# Side chains at the interface of a minibinder and TsaE

The target is the bacterial tRNA threonylcarbamoyladenosine biosynthesis protein TsaE: MVNDIILAQNNAALGNNLAVNINLSQPILLADETATLAAGVKLSQSVVANLVIFLHGDLGAGKTTFTRGLLQGLGFKGKVKSPTYTLVEPYPFNNLSVYHFDLYRFIDEEEWEAAGFREYFNASSICLIEWPEKAGYLLPEPDIHVHLIHDALQRKIQFSANTPRGEQCLAKQNM

The starting design is a minibinder of 71 residues: LRELARRAESLLERLAAEGRARKRAGLPPASPAVRRFFRQLKRAIIALYEAIAEENGTLDEYYRKRRRRRR

Predicted structure:
């Protein structure tokens, strides 16, 4: 009883604890849209095939800007727009494909199976999904959640891992 | 209006997470009534963002980005 209290105080005093804060992602303040783009470029340096990434945020929060940064960091040089009409836009690279989803207009669940969207989630892909809540249970579990907030006072991004693959990806960028 | 949109998005996120959790547990992810509500909530969120764009004078830009294909 008393020893547990002393140990907790000593651990806090040392400031070195591998187990306590590993699962918490700190919010990162973003000065502007360029910083949002740079966050995407930074994540691109550690992504691997077979990843599912959920992009959370309201209209204008920076989801597509983040996606553009990630695609640019992988070497894509064209324009990146959200595929609101087509729901998905493919970006092929030498060793993997990135699929950028925008599910903002996705309403009818039956269209998911008819469009063959299950096939986009595979060992050779990275899926970046805007408005993932619109698909409800149809999506696989993500490896990474990205939360983007842009209000009148601040712009920020926060990452969380949902799988060991996501943890490894994010840990490489927190070094 | 934007705050109402964020609240509606949060509700949709919680419903989606609930459906995924039920699927992991081997349960049906949602009843027909909940699925109908989910669809209506999605439609309402779209309408709310259209209202925001109209209030801000950006409706034409909004429709260019969010339009359905011509028939």
């Amino acid at each position: 009883m008393v020893n547990d209290i002393i140990l907790a105080q000593n651990n806090a005093a040392l400031g070195n604890n591998l187990a306590v804060n590993i699962n918490l992602s700190q919010p990162i303040l973003l000065a502007d849209e360029t910083a949002t783009l740079a966050a995407g470029v930074k994540l691109s340096q550690s992504v691997v095939a077979n990843l599912v990434i959920f992009l959370h945020g309201d209209l204008g929060a920076g989801k597509t800007t983040f996606t553009r940064g990630l695609l640019q960091g992988l070497g894509f040089k064209g324009k990146v727009k959200s595929p609101t009409y087509t729901l998905v836009e493919p970006y092929p690279f030498n060793n993997l494909s990135v699929y950028h989803f925008d599910l903002y207009r996705f309403i009818d669940e039956e269209e998911w199976e008819a469009a063959g969207f299950r096939e986009y989630f595979n060992a050779s892909s990275i899926c970046l999904i805007e408005w993932p809540e619109k698909a409800g249970y149809l999506l696989p579990e993500p490896d990474i959640h990205v939360h983007l907030i842009h209000d009148a006072l601040q712009r920020k991004i926060q990452f969380s891992a949902n799988t060991p693959r996501g943890e490894q990806c994010l840990a490489k960028q927190n070094m | 209006l934007r705050e109402l949109a964020r609240r509606a998005e949060s509700l949709l996120e919680r419903l989606a997470a609930e459906g995924r959790a039920r699927k992991r547990a081997g349960l049906p992810p949602a009843s027909p009534a909940v699925r109908r509500f989910f669809r209506q909530l999605k439609r309402a969120i779209i309408a709310l963002y259209e209202a925001i764009a109209e209030e801000n004078g950006t409706l034409d830009e909004y429709y260019r980005k969010r339009r359905r294909r011509r028939r």

The site on TsaE consists mostly of loops. It mixes nonpolar and aromatic residues (Leu59, Tyr104, Ile107, Trp131, Tyr137) with acidic ones (Asp58, Asp108, Glu133, Glu141) and the basic Arg105 and Lys134. The binder has three helices and a C-terminal tail.

All structures here are computed models of the complex, and all binding outcomes are predictions drawn from them, not measurements. Each trial edits the binder and is compared with the baseline, the best design so far. The first baseline is the starting design, which has no reliable placement on the target.

## Helices 1 and 2

Trial 1 makes the edit R20N in helix 1, and predicted binding is weaker. A long cationic side chain becomes a short amide that is less suited to helices. Neither version is placed reliably, so contacts cannot explain the result.

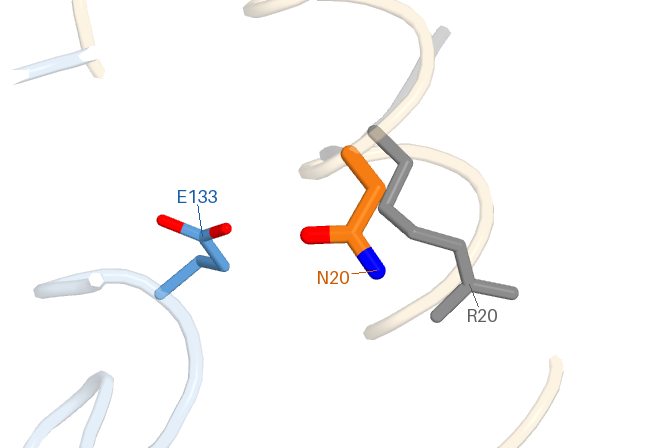
R20N is shown near target Glu133, with the old binder laid onto the new pose, the old side chain gray, the new one orange and the target blue. Here and below, any dashes link polar atoms that lie close in one sampled model; a bond that most other predictions lack is treated as absent in the text.

In trial 2, Y49M in helix 2 is predicted to be damaging. Methionine keeps nonpolar character but gives up the ring and hydroxyl, and the binder's position stays uncertain.

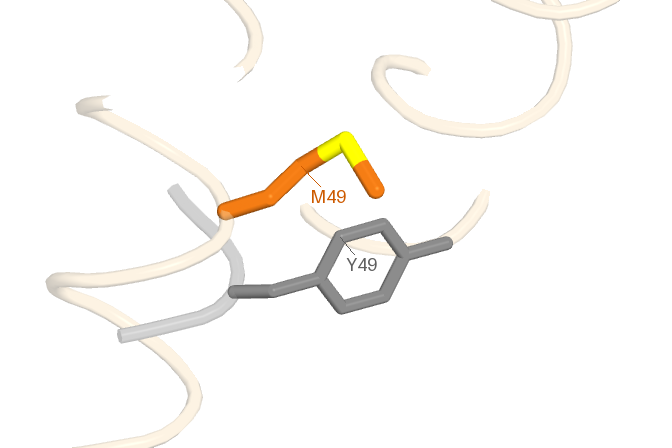
Y49M is shown with the old binder laid onto the new pose and no target residue close enough to draw.

Trial 3 tries Y49V, which is inferior by the score. Small, branched valine tends to fit helices poorly, but there is no dependable complex in which to check that explanation.

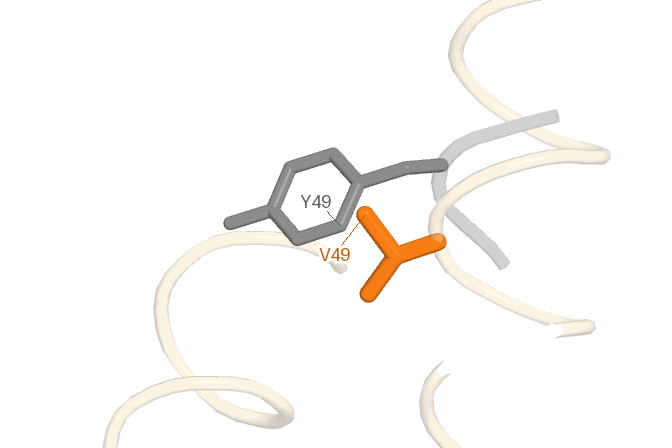
Y49V appears in the same kind of overlay, with no target residue within drawing range.

With R35H in helix 2, trial 4 is predicted to bind worse. Histidine is shorter than arginine and mostly neutral, and its contacts remain unresolved.

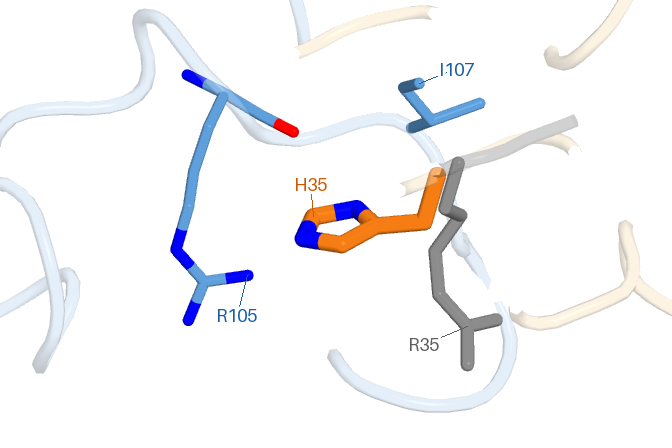
An overlay shows R35H with target Arg105 and Ile107.

Trial 5 introduces R2W, and predicted binding is weaker. The large aromatic group at the start of helix 1 gives the binder no definite seat.

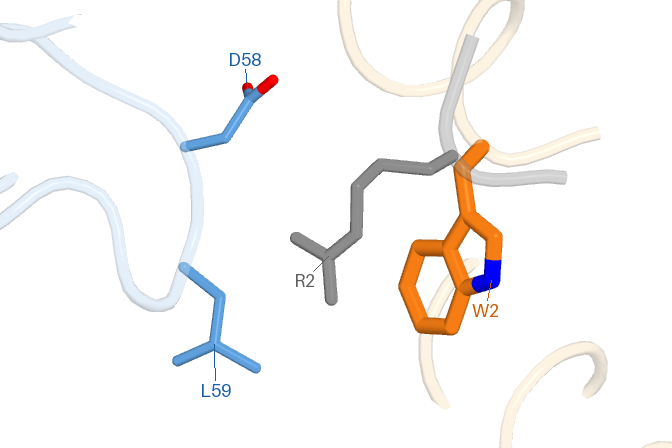
R2W is shown with target Asp58 and Leu59.

The edit in trial 6, R20K, is predicted to be damaging. Lysine keeps the charge but lacks arginine's flat guanidinium group. With the placement still uncertain, the cause is unknown.

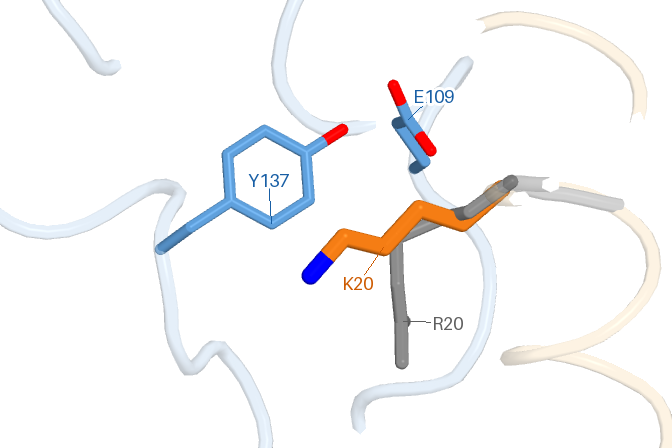
An overlay shows R20K with target Glu109 and Tyr137.

## Helix 2 and the tail

Trial 7 combines R39L and Y49W in helix 2 with R68V in the tail, and is inferior by the score. Two positive charges go and nonpolar surface grows, yet no trustworthy pose emerges. The starting design remains the baseline.

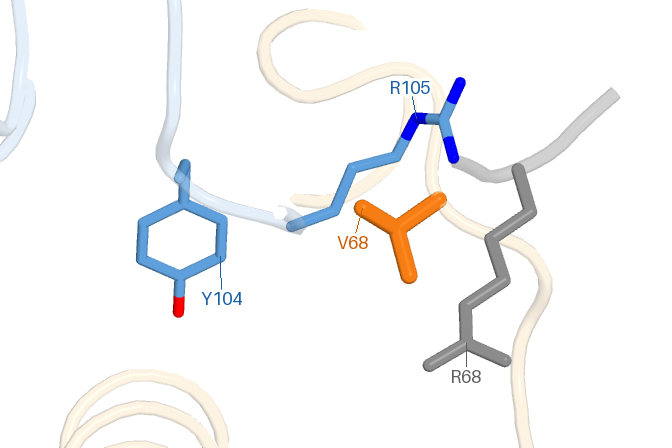
An overlay shows R68V with target Tyr104 and Arg105.

Trial 8 makes the tail edit R67P, and predicted binding is far stronger. The binder now takes a well-defined pose, in which its Pro67 rests against target Thr84 and forms a backbone hydrogen bond to target Arg105. Proline restricts backbone rotation and interrupts a run of positive charges, and either effect may help the tail settle. R67P is carried forward.

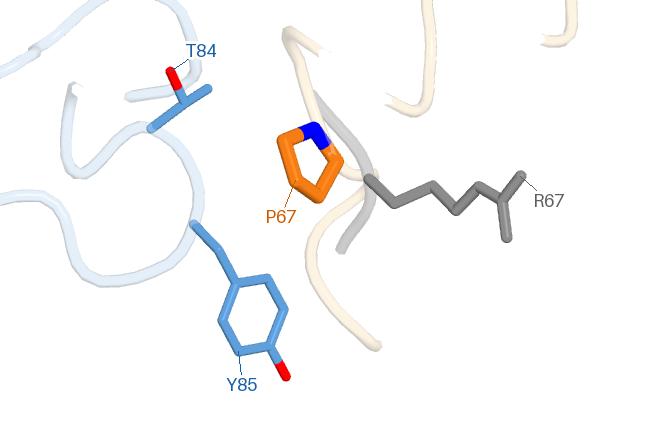
R67P is shown with target Thr84 and Tyr85.

In trial 9, K42R in helix 2 is predicted to be severely damaging. Binder Lys42 donates hydrogen bonds to the backbones of target Phe106, Ile107 and Lys134, while lying against the last two. With arginine, the whole pose becomes uncertain again. Lysine's compact ammonium group probably fits a cluster of carbonyls that the broader guanidinium cannot, so preserving charge is not enough. Lys42 stays.

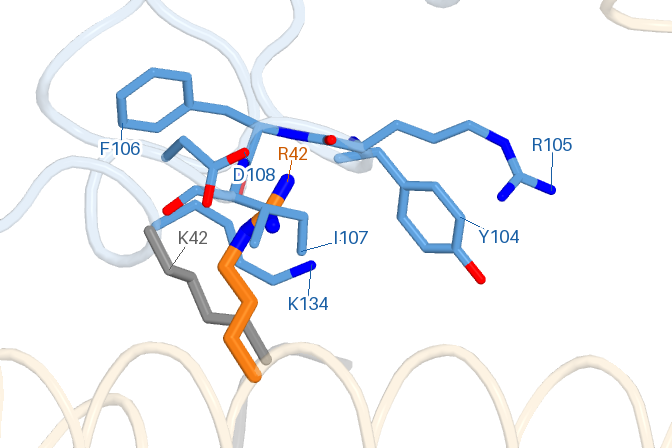
K42R is laid onto the earlier design's pose, among target residues including Phe106, Ile107 and Lys134.

## Helix 1, the connecting loop and the tail

Trial 10 brings together E9Q, A30P and R66Y, and is predicted to bind better. In helix 1, Glu9 sits close to the like charge of target Glu133. Gln9 replaces that likely repulsion with a hydrogen bond and keeps the contact with target Trp131. In the loop between helices 1 and 2, Ala30 only grazes target Tyr137, whereas Pro30 lies against it.

In the tail, Tyr66 gives up arginine's salt bridge to target Asp102 and exchanges a hydrogen bond to target Thr84 for packing. It still touches target Leu59 and Tyr104 and keeps the backbone bond to target Arg105. Elsewhere, binder Lys23 gains a hydrogen bond to the backbone of target Leu139, binder Tyr49 gains one to target Asp58, and binder Arg35 meets target Tyr137. No single edit can take the credit, and all three enter the baseline.

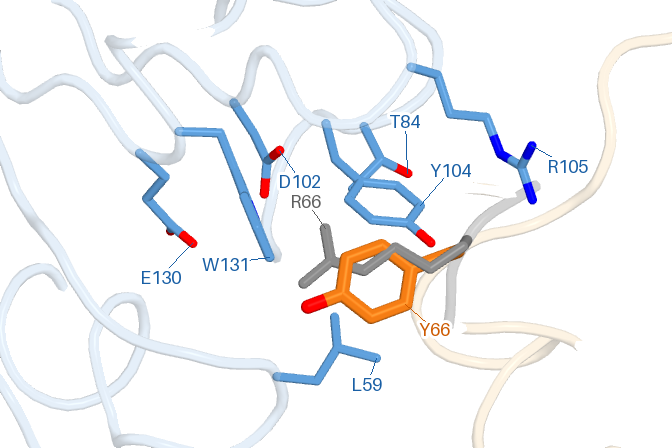
R66Y is shown with target residues including Leu59, Thr84, Asp102, Tyr104 and Arg105.

Trial 11 applies P29Y, P67T and R70V, and predicted binding is weaker. In the connecting loop, Pro29 touches target Tyr137, but the larger Tyr29 finds no lasting partner. In the tail, Thr67 leans on target Arg105 while its backbone hydrogen bond moves from that residue to target Tyr85, and Val70 loses arginine's faint contact with Tyr85.

Binder Arg35 also leaves target Tyr137, amid other gains and losses. Removing two prolines may loosen both segments, though the edits cannot be separated. The baseline stands.

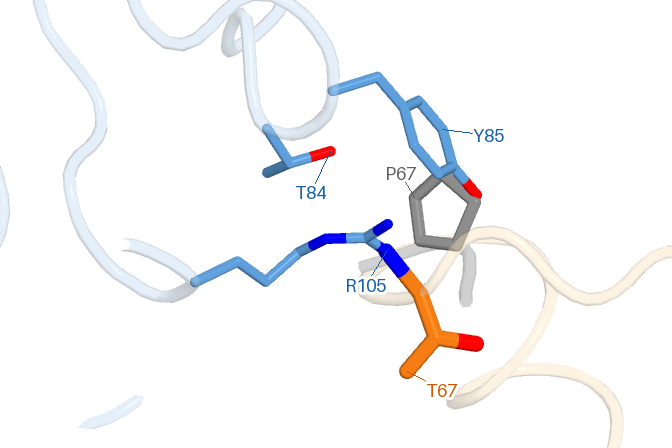
P67T is shown with target Thr84, Tyr85 and Arg105.

## The three helices and the base of the tail

The edits of trial 12, R20Y, I46W and Y49K, are predicted to be tolerated, leaving the design about level with the baseline. In helix 1, Tyr20 loses arginine's salt bridge to target Glu141 but forms hydrogen bonds to the target backbone at Gly136 and Leu139. In helix 2, Ile46 touches only target Tyr104, while Trp46 also bonds to that residue's backbone and reaches target Arg105 and Ile107.

Binder Lys49 makes a salt bridge with target Asp58 but lacks tyrosine's packing against target Leu59 and Trp131. Gains and losses plausibly cancel, so the edits need not be neutral individually. None is carried forward.

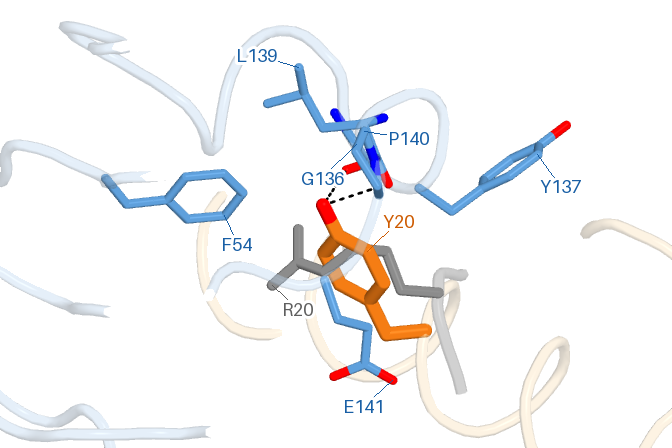
R20Y is shown with target residues including Gly136, Tyr137, Leu139 and Glu141.

Trial 13 combines E13F, L59D and Y66R, and is far inferior by the score. In helix 1, Phe13 stays against target Glu133 and removes a like-charge pairing, which looks helpful by itself. Binder position 59, in helix 3, has no stable target contact as either leucine or aspartate.

Binder Arg66 loses all of tyrosine's contacts, and the pose shifts. Arginine engaged the target from this position before trial 10, so its detachment seems to depend on the surrounding sequence. L59D might contribute by disturbing helix 3.

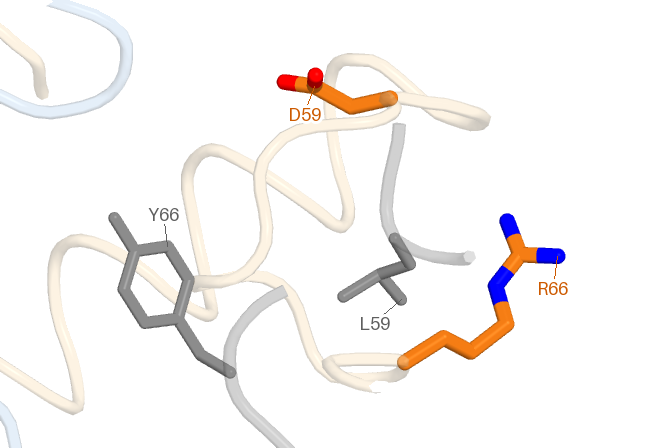
An overlay shows Y66R and L59D, with no target residue close enough to draw.

With L12Y, R43L and Y49L, trial 14 is predicted to bind much worse. In helix 1, Leu12 touches target Glu133 and Lys134, but Tyr12 keeps only the first. In helix 2, Leu43 still meets target Ile107 but cannot replace arginine's salt bridge to target Asp108. Binder Leu49 retains target Trp131 and picks up Tyr104, while losing the target's Asp58 and Leu59.

Although some contacts form elsewhere, binder Phe38 leaves target Lys134 and Gly136, and binder Lys42 loses its bond to the backbone of target Phe106. This wider disturbance of helix 2 may explain the size of the drop. The baseline is unchanged.

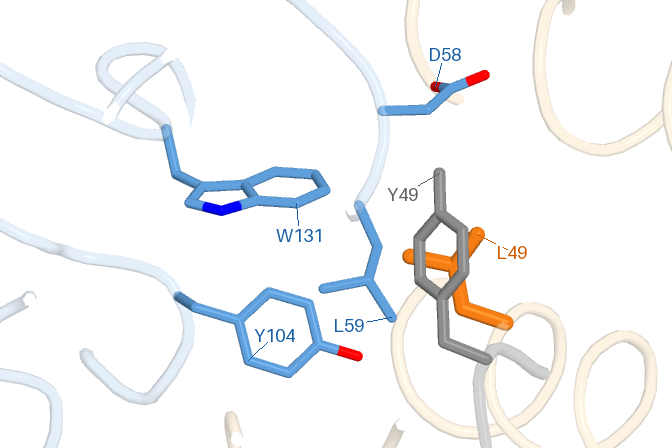
Y49L is shown with target Asp58, Leu59, Tyr104 and Trp131.

Trial 15 makes E13F, K65R and Y66R, and predicted binding is weaker. Binder Phe13 again lies against target Glu133. At the end of helix 3, the backbone hydrogen bond of position 65 moves from target Thr84 to Tyr85, while binder Arg66 merely brushes target Tyr85 and Arg105.

The pose shifts, and the binder loses the Glu50 salt bridge to target Arg105 and the Tyr62 hydrogen bond to target Tyr104. Trials 13 and 15 share both E13F and Y66R, which casts suspicion on the pair without isolating either. These edits are dropped.

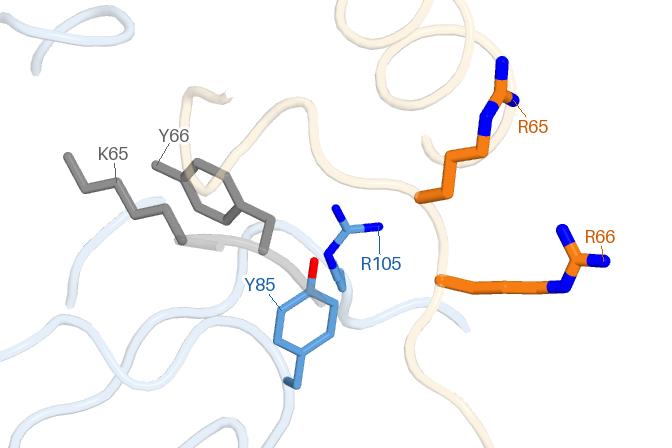
An overlay shows Y66R and K65R with target Tyr85 and Arg105.

In trial 16, F38L, Y62R and R68E are together predicted to be damaging. In helix 2, Phe38 covers target Lys134 and Gly136, whereas the smaller Leu38 holds no contact. In helix 3, Tyr62 nestles against target Leu59 and Tyr104 and bonds to the latter, but Arg62 only skims target Leu59 and Gly60. In the tail, Glu68 loses arginine's marginal contacts. The loss of two aromatic rings is a likely cause, though neither is tested alone. The baseline is kept.

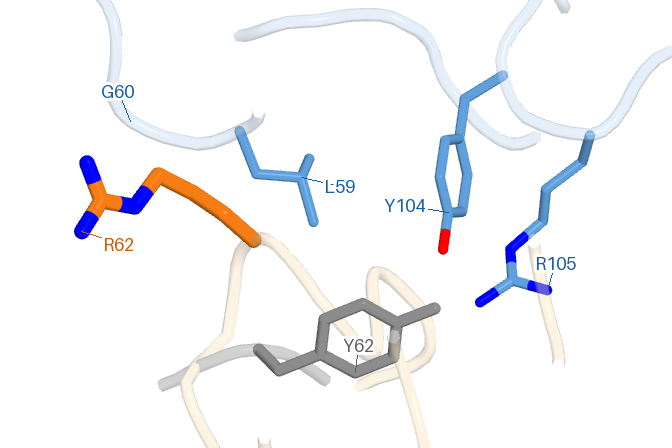
Y62R is shown with target Leu59, Gly60, Tyr104 and Arg105.

## The whole interface

The best design is that of trial 10, which carries E9Q, A30P, R66Y and R67P. Its interface is modeled with confidence, and it is predicted to bind far better than the start.

Its sequence is: LRELARRAQSLLERLAAEGRARKRAGLPPPSPAVRRFFRQLKRAIIALYEAIAEENGTLDEYYRKYPRRRR

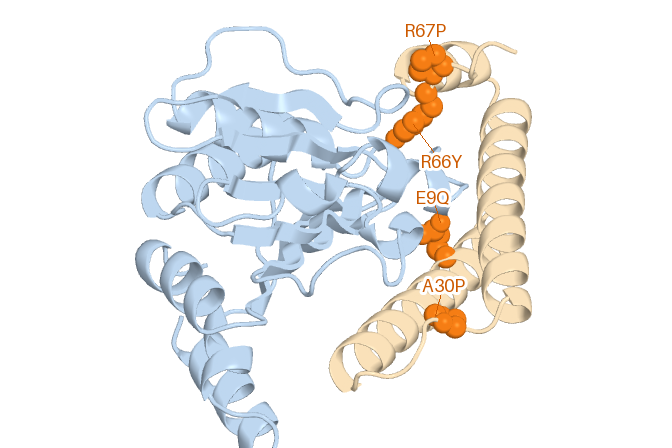
The final complex has the target in pale blue, the binder in pale orange and the side chains that differ from the start as orange spheres.

The predictions most clearly favor two binder residues, each tested by a single edit: Lys42, which links target backbone at Phe106, Ile107 and Lys134, and Pro67, which sits in the tail beside target Arg105.

The combined edits give less direct support to neutral, polar Gln9 beside target Glu133, and to prolines at 29 and 30 against target Tyr137. They also favor Leu12 and Phe38 at target Lys134, and tyrosines at 62 and 66 over target Leu59 and Tyr104. Binder Tyr49 offers both a ring and a polar partner for target Asp58, although lysine is tolerated there alongside Tyr20 and Trp46. In the final model, binder Arg20 and Arg24 pair with target Glu141, and binder Arg43 with target Asp108.

The predictions argue against arginine at 42, against combinations that strip away the contacting prolines or aromatic rings without replacing their contacts, and against the tested variants that pair Phe13 with Arg66.